# Design review: a helical minibinder against NapD

The starting design is a 94-residue minibinder that lays helices 3 and 4 across the β-strands of the chaperone NapD from Hyphomicrobiales. Every structure and outcome here is a model prediction, not an experimental result.

Target sequence: MPDTPAIPLAISSAVVSVLPGRLESVAATLSDLPGVEVRAAEGSKIVIILEAPRGETGKQLVEIALLDGVVSANMVFEHIEEV

Starting design: SDDVEEAINEFVERLEEALSEVLGPEAAEELAEAFAEAFREAGIEDYEEVYDIAEEILDAFEVGVEKLKERGSPEGVEEALESNIESIYNFINS

Modelled complex:
Amino acid sequence: MPDTPAIPLAISSAVVSVLPGRLESVAATLSDLPGVEVRAAEGSKIVIILEAPRGETGKQLVEIALLDGVVSANMVFEHIEEV
Amino acid sequence: SDDVEEAINEFVERLEEALSEVLGPEAAEELAEAFAEAFREAGIEDYEEVYDIAEEILDAFEVGVEKLKERGSPEGVEEALESNIESIYNFINS
């Protein structure tokens, strides 16, 4: 179990697909999540930036995919910052 | 089909051009080759589907690159792209 005070961040981008008519409500929900930044929302797709401790991005994406109105959440890009 | 292959080649050229000023020409070409290979292996037969997926990938990469530049990590973008080729493949086939 790591106990170092500095854990590297993973910076990721992902595309969230939403049900018709749910773009604005899902985007608002995503904007309120810690470590999630909405960069674009149009049609049925939302582009987000994810910041999470190394190794936690997958869980973050699963949680997003389970949100009401979300069809899928798929990572496109991930970079682990050096500490 | 010929239409799909033409779409793939067009987006490969656009991706390479858009990314070259950010990543350098070698990294941009490597990413573009991974993009093309993933589309060909996915076997997508619909031109509009290829177009839509390619636009989503470009948008997400541009957003990610801009975020890393905001954080002062442009060197990390080249490393991330090489390690994220599998992510491109999975996204296209999802």

At the centre, binder Ala60 hydrogen-bonds through its backbone to NapD Ser13, while binder Phe61, Leu68 and Phe91 cover a nonpolar surface that includes NapD Ile11, Val15, Val76 and Phe77. Binder Glu56, Lys67, Glu70 and Arg71 add salt bridges. Each round changes the working design, meaning the best binder so far.

## Round 1: p.Ala60Lys and p.Ser87Asp

Against NapD, the p.Ala60Lys, p.Ser87Asp variant is predicted to perform far worse than the starting design, which stays. Binder Ala60 rests against NapD Val76, and binder Ser87 only grazes NapD Met75 and Val76. The variant cannot be placed reliably. A long, charged lysine plausibly crowds the centre, although the aspartate may contribute.

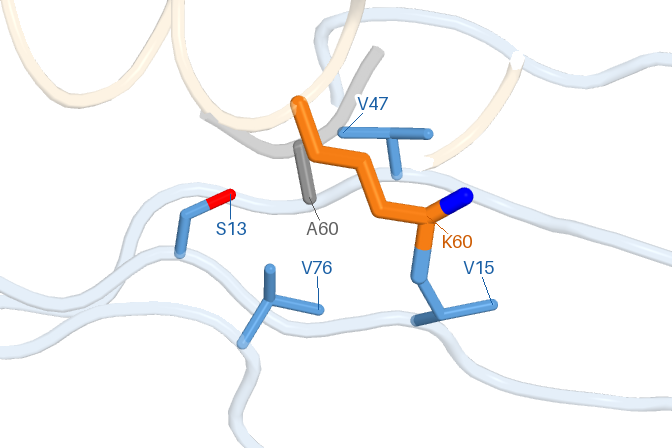
The p.Ala60Lys change, with the old side chain in gray, the new in orange, and NapD Ser13, Val15, Val47 and Val76 in blue. Throughout, dashed lines are the polar contacts of just the one model drawn; the text follows the consensus of the predictions, so the two can differ.

## Round 2: p.Glu56Ser and p.Phe61Ile

Predicted affinity goes up with p.Glu56Ser and p.Phe61Ile, and both enter the working design. On helix 3, position 56 gives up its salt bridge to NapD Lys45 but keeps touching it and reaches NapD Val15. Binder Ile61 only brushes NapD Val76, where phenylalanine covered both Val76 and Phe77. Binder Ala80 gains a backbone hydrogen bond with NapD Glu78, suggesting that smaller side chains let both helices settle differently.

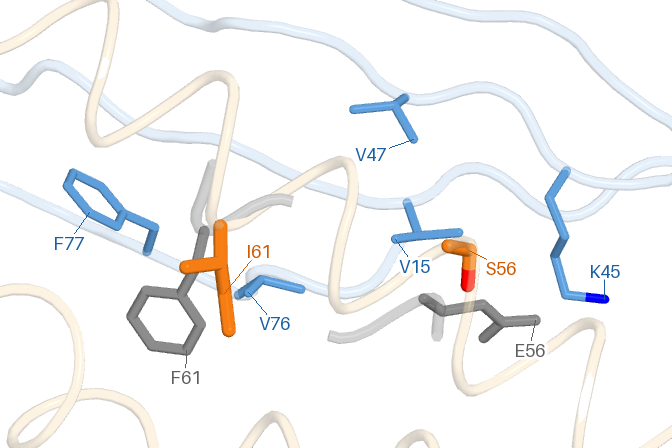
The p.Glu56Ser and p.Phe61Ile changes beside NapD Val15, Lys45, Val76 and Phe77.

## Round 3: p.Asp59Gln and p.Ala60Leu

Under p.Asp59Gln and p.Ala60Leu, modelled binding is far worse, and neither is kept. Binder Asp59 sits at the fringe near NapD Ala40 and Val47, whereas binder Ala60 lies directly against the strands. No dependable binding mode emerges. Leucine is uncharged, so bulk at position 60 is a likely common factor with round 1.

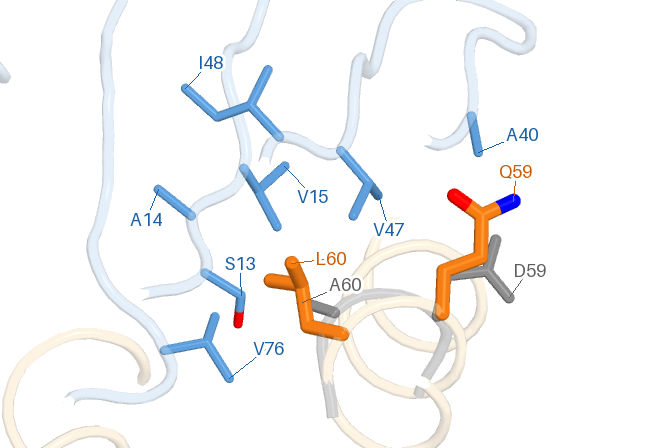
The p.Asp59Gln, p.Ala60Leu variant overlaid on the earlier pose, near NapD Ser13, Ala40, Val47 and Val76.

## Round 4: p.Arg71Lys and p.Ala80Leu

The binder with p.Arg71Lys and p.Ala80Leu is expected to be far looser than the working design and is dropped. Binder Arg71 pairs with both Glu51 and Glu81 of NapD, while the shorter lysine bridges only to Glu51. On helix 4, Leu80 lacks alanine's backbone bond to NapD Glu78, and binder Leu68 and Leu81 leave NapD Phe77. Either change could be responsible.

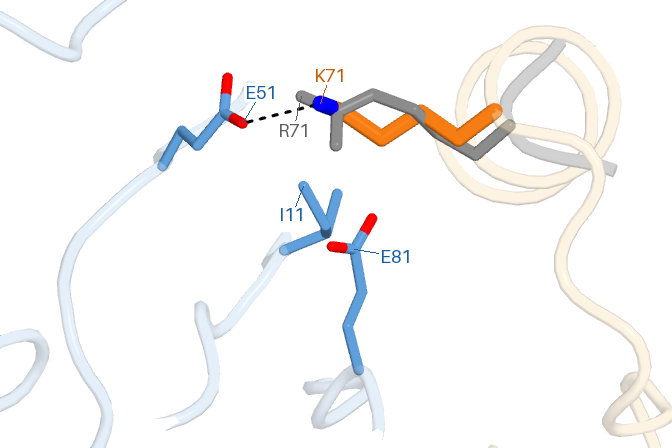
The p.Arg71Lys change with NapD Ile11, Glu51 and Glu81.

## Round 5: p.Asp52His, p.Glu66Leu and p.Ser87Thr

Computationally, the binder carrying p.Asp52His, p.Glu66Leu and p.Ser87Thr binds far less favorably, so the working design stands. Beforehand, binder Asp52 skims NapD Lys45, binder Glu66 pairs with NapD Arg39, and binder Ser87 hydrogen-bonds to the backbone of NapD Met75. The variant's placement is too uncertain for contacts to explain the loss.

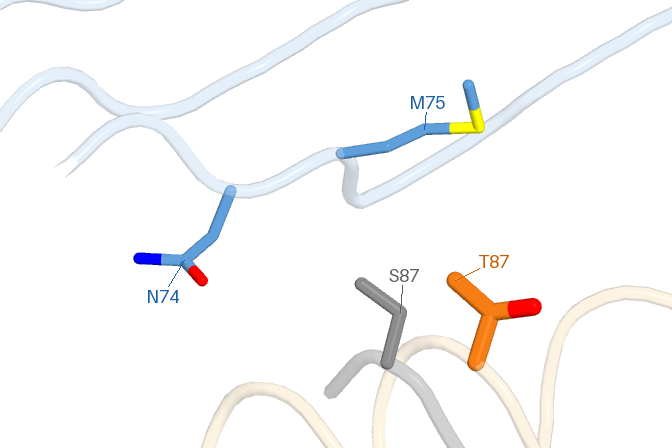
The p.Ser87Thr change next to NapD Asn74 and Met75.

## Round 6: p.Ser56Thr and p.Glu66Val

The p.Ser56Thr, p.Glu66Val variant is predicted to perform far worse against NapD and is set aside. Threonine keeps serine's contacts with NapD Val15 and Lys45, but valine cannot form the salt bridge to NapD Arg39. Binder Ala80 and Asn84 also lose contacts. Both new residues are β-branched, a shape helices tend to disfavor, so helix 3 may be disturbed.

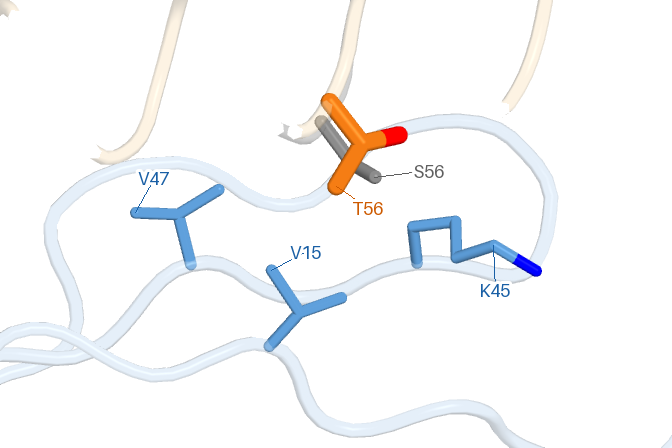
The p.Ser56Thr change among NapD Val15, Lys45 and Val47.

## Round 7: p.Phe91Tyr

Predicted affinity rises with p.Phe91Tyr, which is carried forward. The ring on helix 4 still lies against NapD Val15 and Asn74, and the residue now hydrogen-bonds to NapD Lys45. Binder Asn84 also gains bonds to the backbone of NapD Met75 and Val76. Tyrosine probably suits this site because it preserves aromatic packing while offering the lysine a hydroxyl.

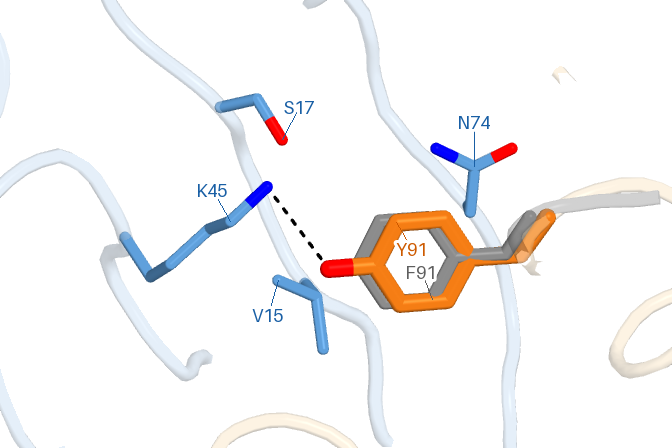
The p.Phe91Tyr change with NapD Val15, Ser17, Lys45 and Asn74.

## Round 8: p.Ala60Leu and p.Tyr91Leu

Under p.Ala60Leu and p.Tyr91Leu, computed binding is far worse, and both are discarded. Leucine at 91 removes the ring and the hydrogen bond to NapD Lys45, while leucine at 60 again adds bulk facing NapD Ser13 and Val76. Both could hurt, but there is no trustworthy complex to inspect.

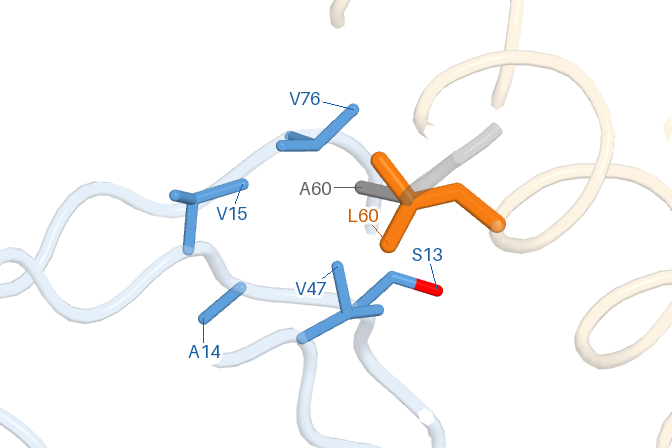
The p.Ala60Leu change facing NapD Ser13, Val15, Val47 and Val76.

## Round 9: p.Lys67Arg, p.Ala80Leu and p.Asn84His

With p.Lys67Arg, p.Ala80Leu and p.Asn84His, the prediction is a likely looser binder, and the working design remains. Arginine keeps lysine's salt bridge to NapD Glu37 and adds one to NapD Glu51. On helix 4, Leu80 loses the backbone bond to NapD Glu78, and His84 trades asparagine's bonds to the NapD backbone at Met75 and Val76 for one at Glu78. This rearrangement may outweigh the added bridge.

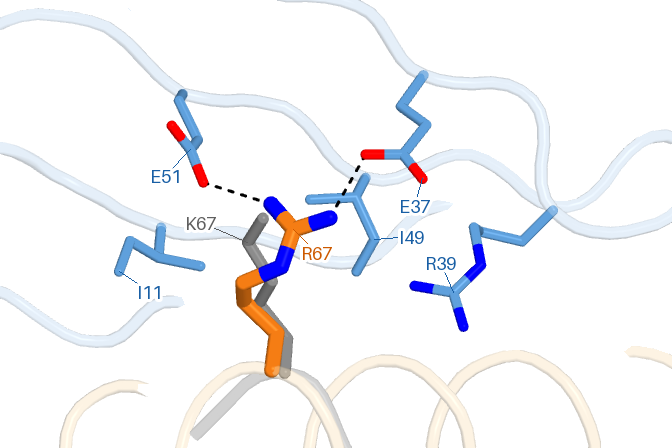
The p.Lys67Arg change near NapD Glu37, Arg39, Ile49 and Glu51.

## Round 10: p.Ala60Ile, p.Val77Tyr and p.Ala80Tyr

Computationally, the p.Ala60Ile, p.Val77Tyr, p.Ala80Tyr binder compares very unfavorably with the working design and is not retained. Binder Ala60 meets NapD Val76, and binder Val77 and Ala80 both meet NapD Phe77. Enlarging all three leaves no convincing docked arrangement, plausibly because the extra volume holds the helices off the strands.

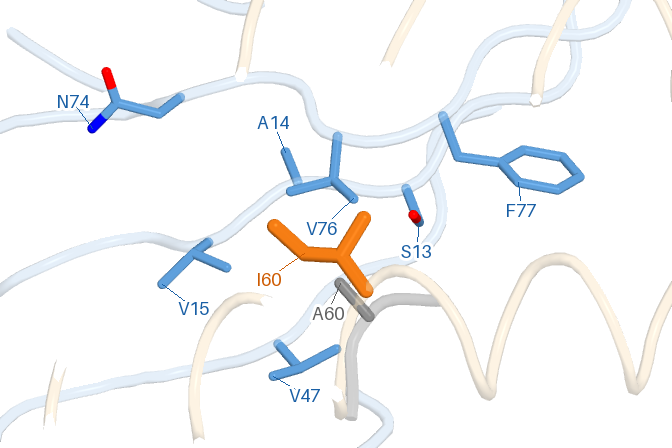
The p.Ala60Ile change, with the variant overlaid on the earlier pose, near NapD Ser13, Val15, Val76 and Phe77.

## Round 11: p.Gly64Ala and p.Lys67Arg

Against NapD, the p.Gly64Ala, p.Lys67Arg variant is predicted to perform better and becomes the working design. Alanine, which favors helices more than glycine, puts a methyl against NapD Phe77. Arginine touches NapD Ile11 and bridges NapD Glu37 and Glu51, despite the like charge of NapD Arg39 nearby. The two contributions cannot be separated. Binder Ala80 loses its backbone bond to NapD Glu78, so that bond appears dispensable.

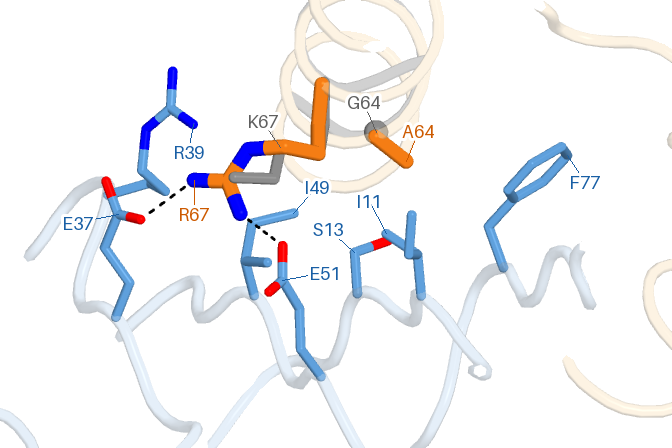
The p.Gly64Ala and p.Lys67Arg changes with NapD Ile11, Glu37, Arg39, Glu51 and Phe77.

## Round 12: p.Val63Ala, p.Ala80Ser and p.Ser87Asn

Predicted affinity goes up for p.Val63Ala, p.Ala80Ser and p.Ser87Asn, and all three are kept. Alanine at 63 retains valine's contacts with NapD Arg39 and Ile49. Serine at 80 stays in light contact, while asparagine at 87 extends from NapD Val76 to Met75 as well. Binder Leu68 regains NapD Ile11. A closer fit of helix 3 is possible, but no single change can be credited.

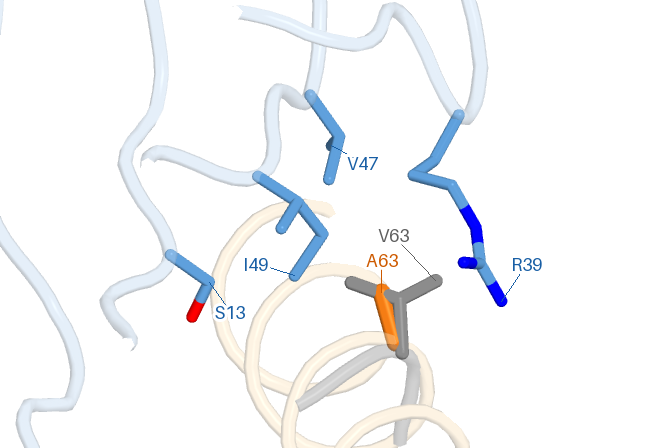
The p.Val63Ala change beside NapD Ser13, Arg39, Val47 and Ile49.

## Round 13: p.Glu16Ala and p.Asp59Ile

Under p.Glu16Ala and p.Asp59Ile, modelled binding is worse, and neither is adopted. Position 16, on helix 1, has no lasting target contact in either form. Isoleucine at 59 settles onto NapD Ala40 and Val47, where aspartate only brushes Val47, but binder Arg67 loses NapD Ile49. These contacts do not clearly explain the decline.

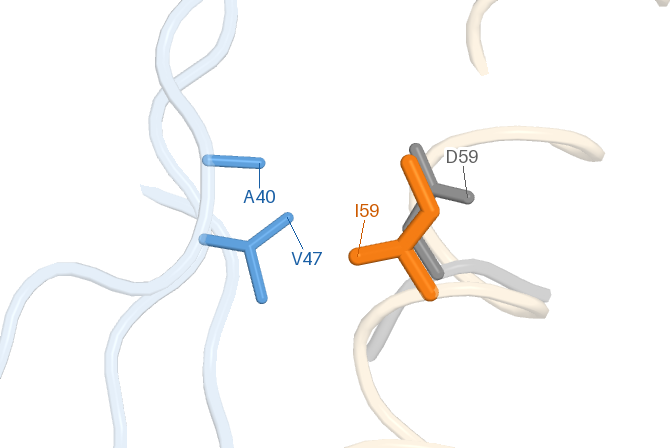
The p.Asp59Ile change with NapD Ala40 and Val47.

## Round 14: p.Val77Thr

The p.Val77Thr binder is expected to be looser than the working design, so valine stays. On helix 4, it nestles against NapD Phe77 and His79, whereas threonine holds no consistent target contact. The two are similar in shape, which suggests that this spot needs a nonpolar methyl where threonine has a hydroxyl.

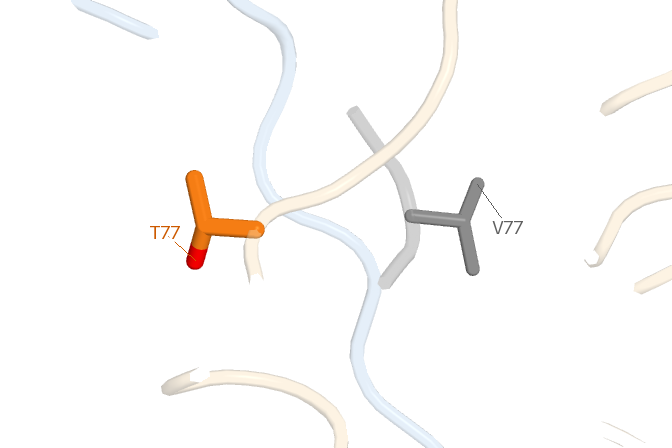
The p.Val77Thr change, with the old binder overlaid on the new pose and no NapD residue close enough to draw.

## Round 15: p.Ala18Ile and p.Glu66Asp

Computationally, the binder carrying p.Ala18Ile and p.Glu66Asp binds comparably to the working design, which is left unchanged. Position 18 on helix 1 makes no persistent target contact before or after. The shorter aspartate at 66 gives up the salt bridge to NapD Arg39 at little apparent cost.

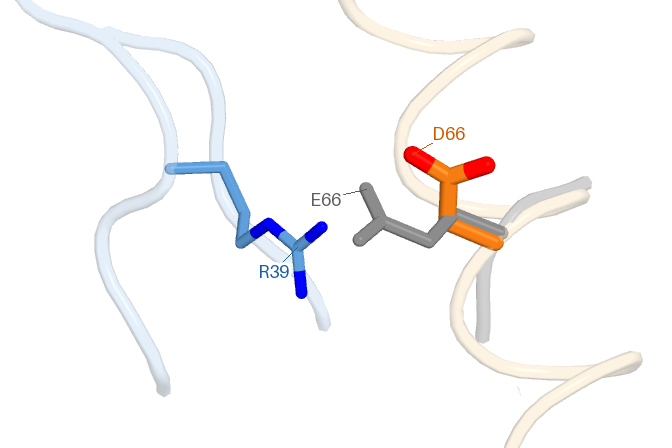
The p.Glu66Asp change opposite NapD Arg39.

## Round 16: p.Glu66Tyr

The p.Glu66Tyr variant is predicted to perform on par with the working design and is not carried forward. Tyrosine only grazes NapD Arg39, and glutamate's salt bridge disappears. Losing that bridge is therefore unlikely, by itself, to explain rounds 5 and 6.

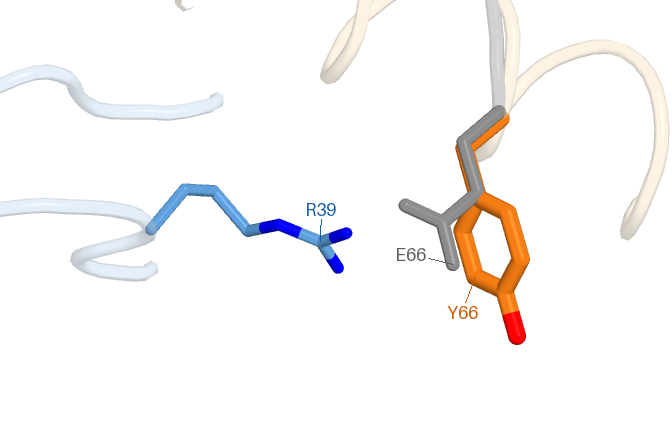
The p.Glu66Tyr change beside NapD Arg39.

## The resulting design

The best design overall comes from round 12 and carries p.Glu56Ser, p.Phe61Ile, p.Val63Ala, p.Gly64Ala, p.Lys67Arg, p.Ala80Ser, p.Ser87Asn and p.Phe91Tyr. Its predicted binding is far better than the starting design's, and its interface is modelled with confidence.

Final sequence: SDDVEEAINEFVERLEEALSEVLGPEAAEELAEAFAEAFREAGIEDYEEVYDIAESILDAIEAAVERLKERGSPEGVEESLESNIENIYNYINS

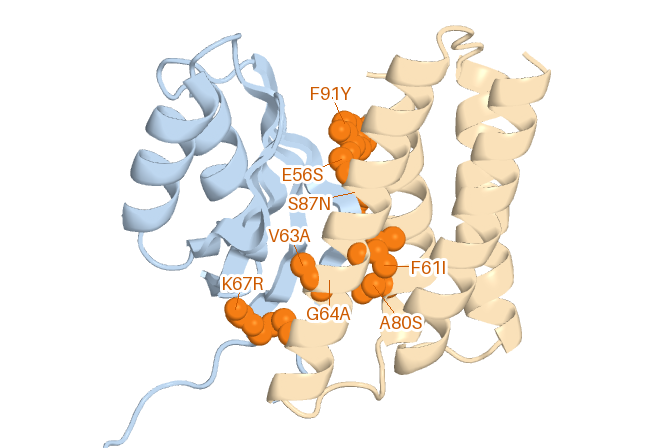
The whole final complex, with NapD in pale blue, the binder in pale orange, and side chains that differ from the start as orange spheres.

## What NapD wants from a binder

The predictions favor small residues where helix 3 crosses the strands: serine at 56 and alanine at 60, 63 and 64. Around them, nonpolar binder Ile61, Leu68 and Val77 cover NapD Ile11, Val76, Phe77 and His79. Arginines at 67 and 71 suit the acidic patch of NapD Glu37, Glu51 and Glu81. On helix 4, asparagines at 84 and 87 follow the NapD strand from Met75 to Glu78, and tyrosine at 91 covers NapD Val15. Of these preferences, only binder Val77 and Tyr91 rest on isolated changes.

The predictions argue against a polar threonine at binder position 77 and against bulk at 60 or 80. Every variant with a large residue at either site fares worse, though always alongside other changes. Binder position 66 tolerates aspartate or tyrosine, so its salt bridge to NapD Arg39 appears optional.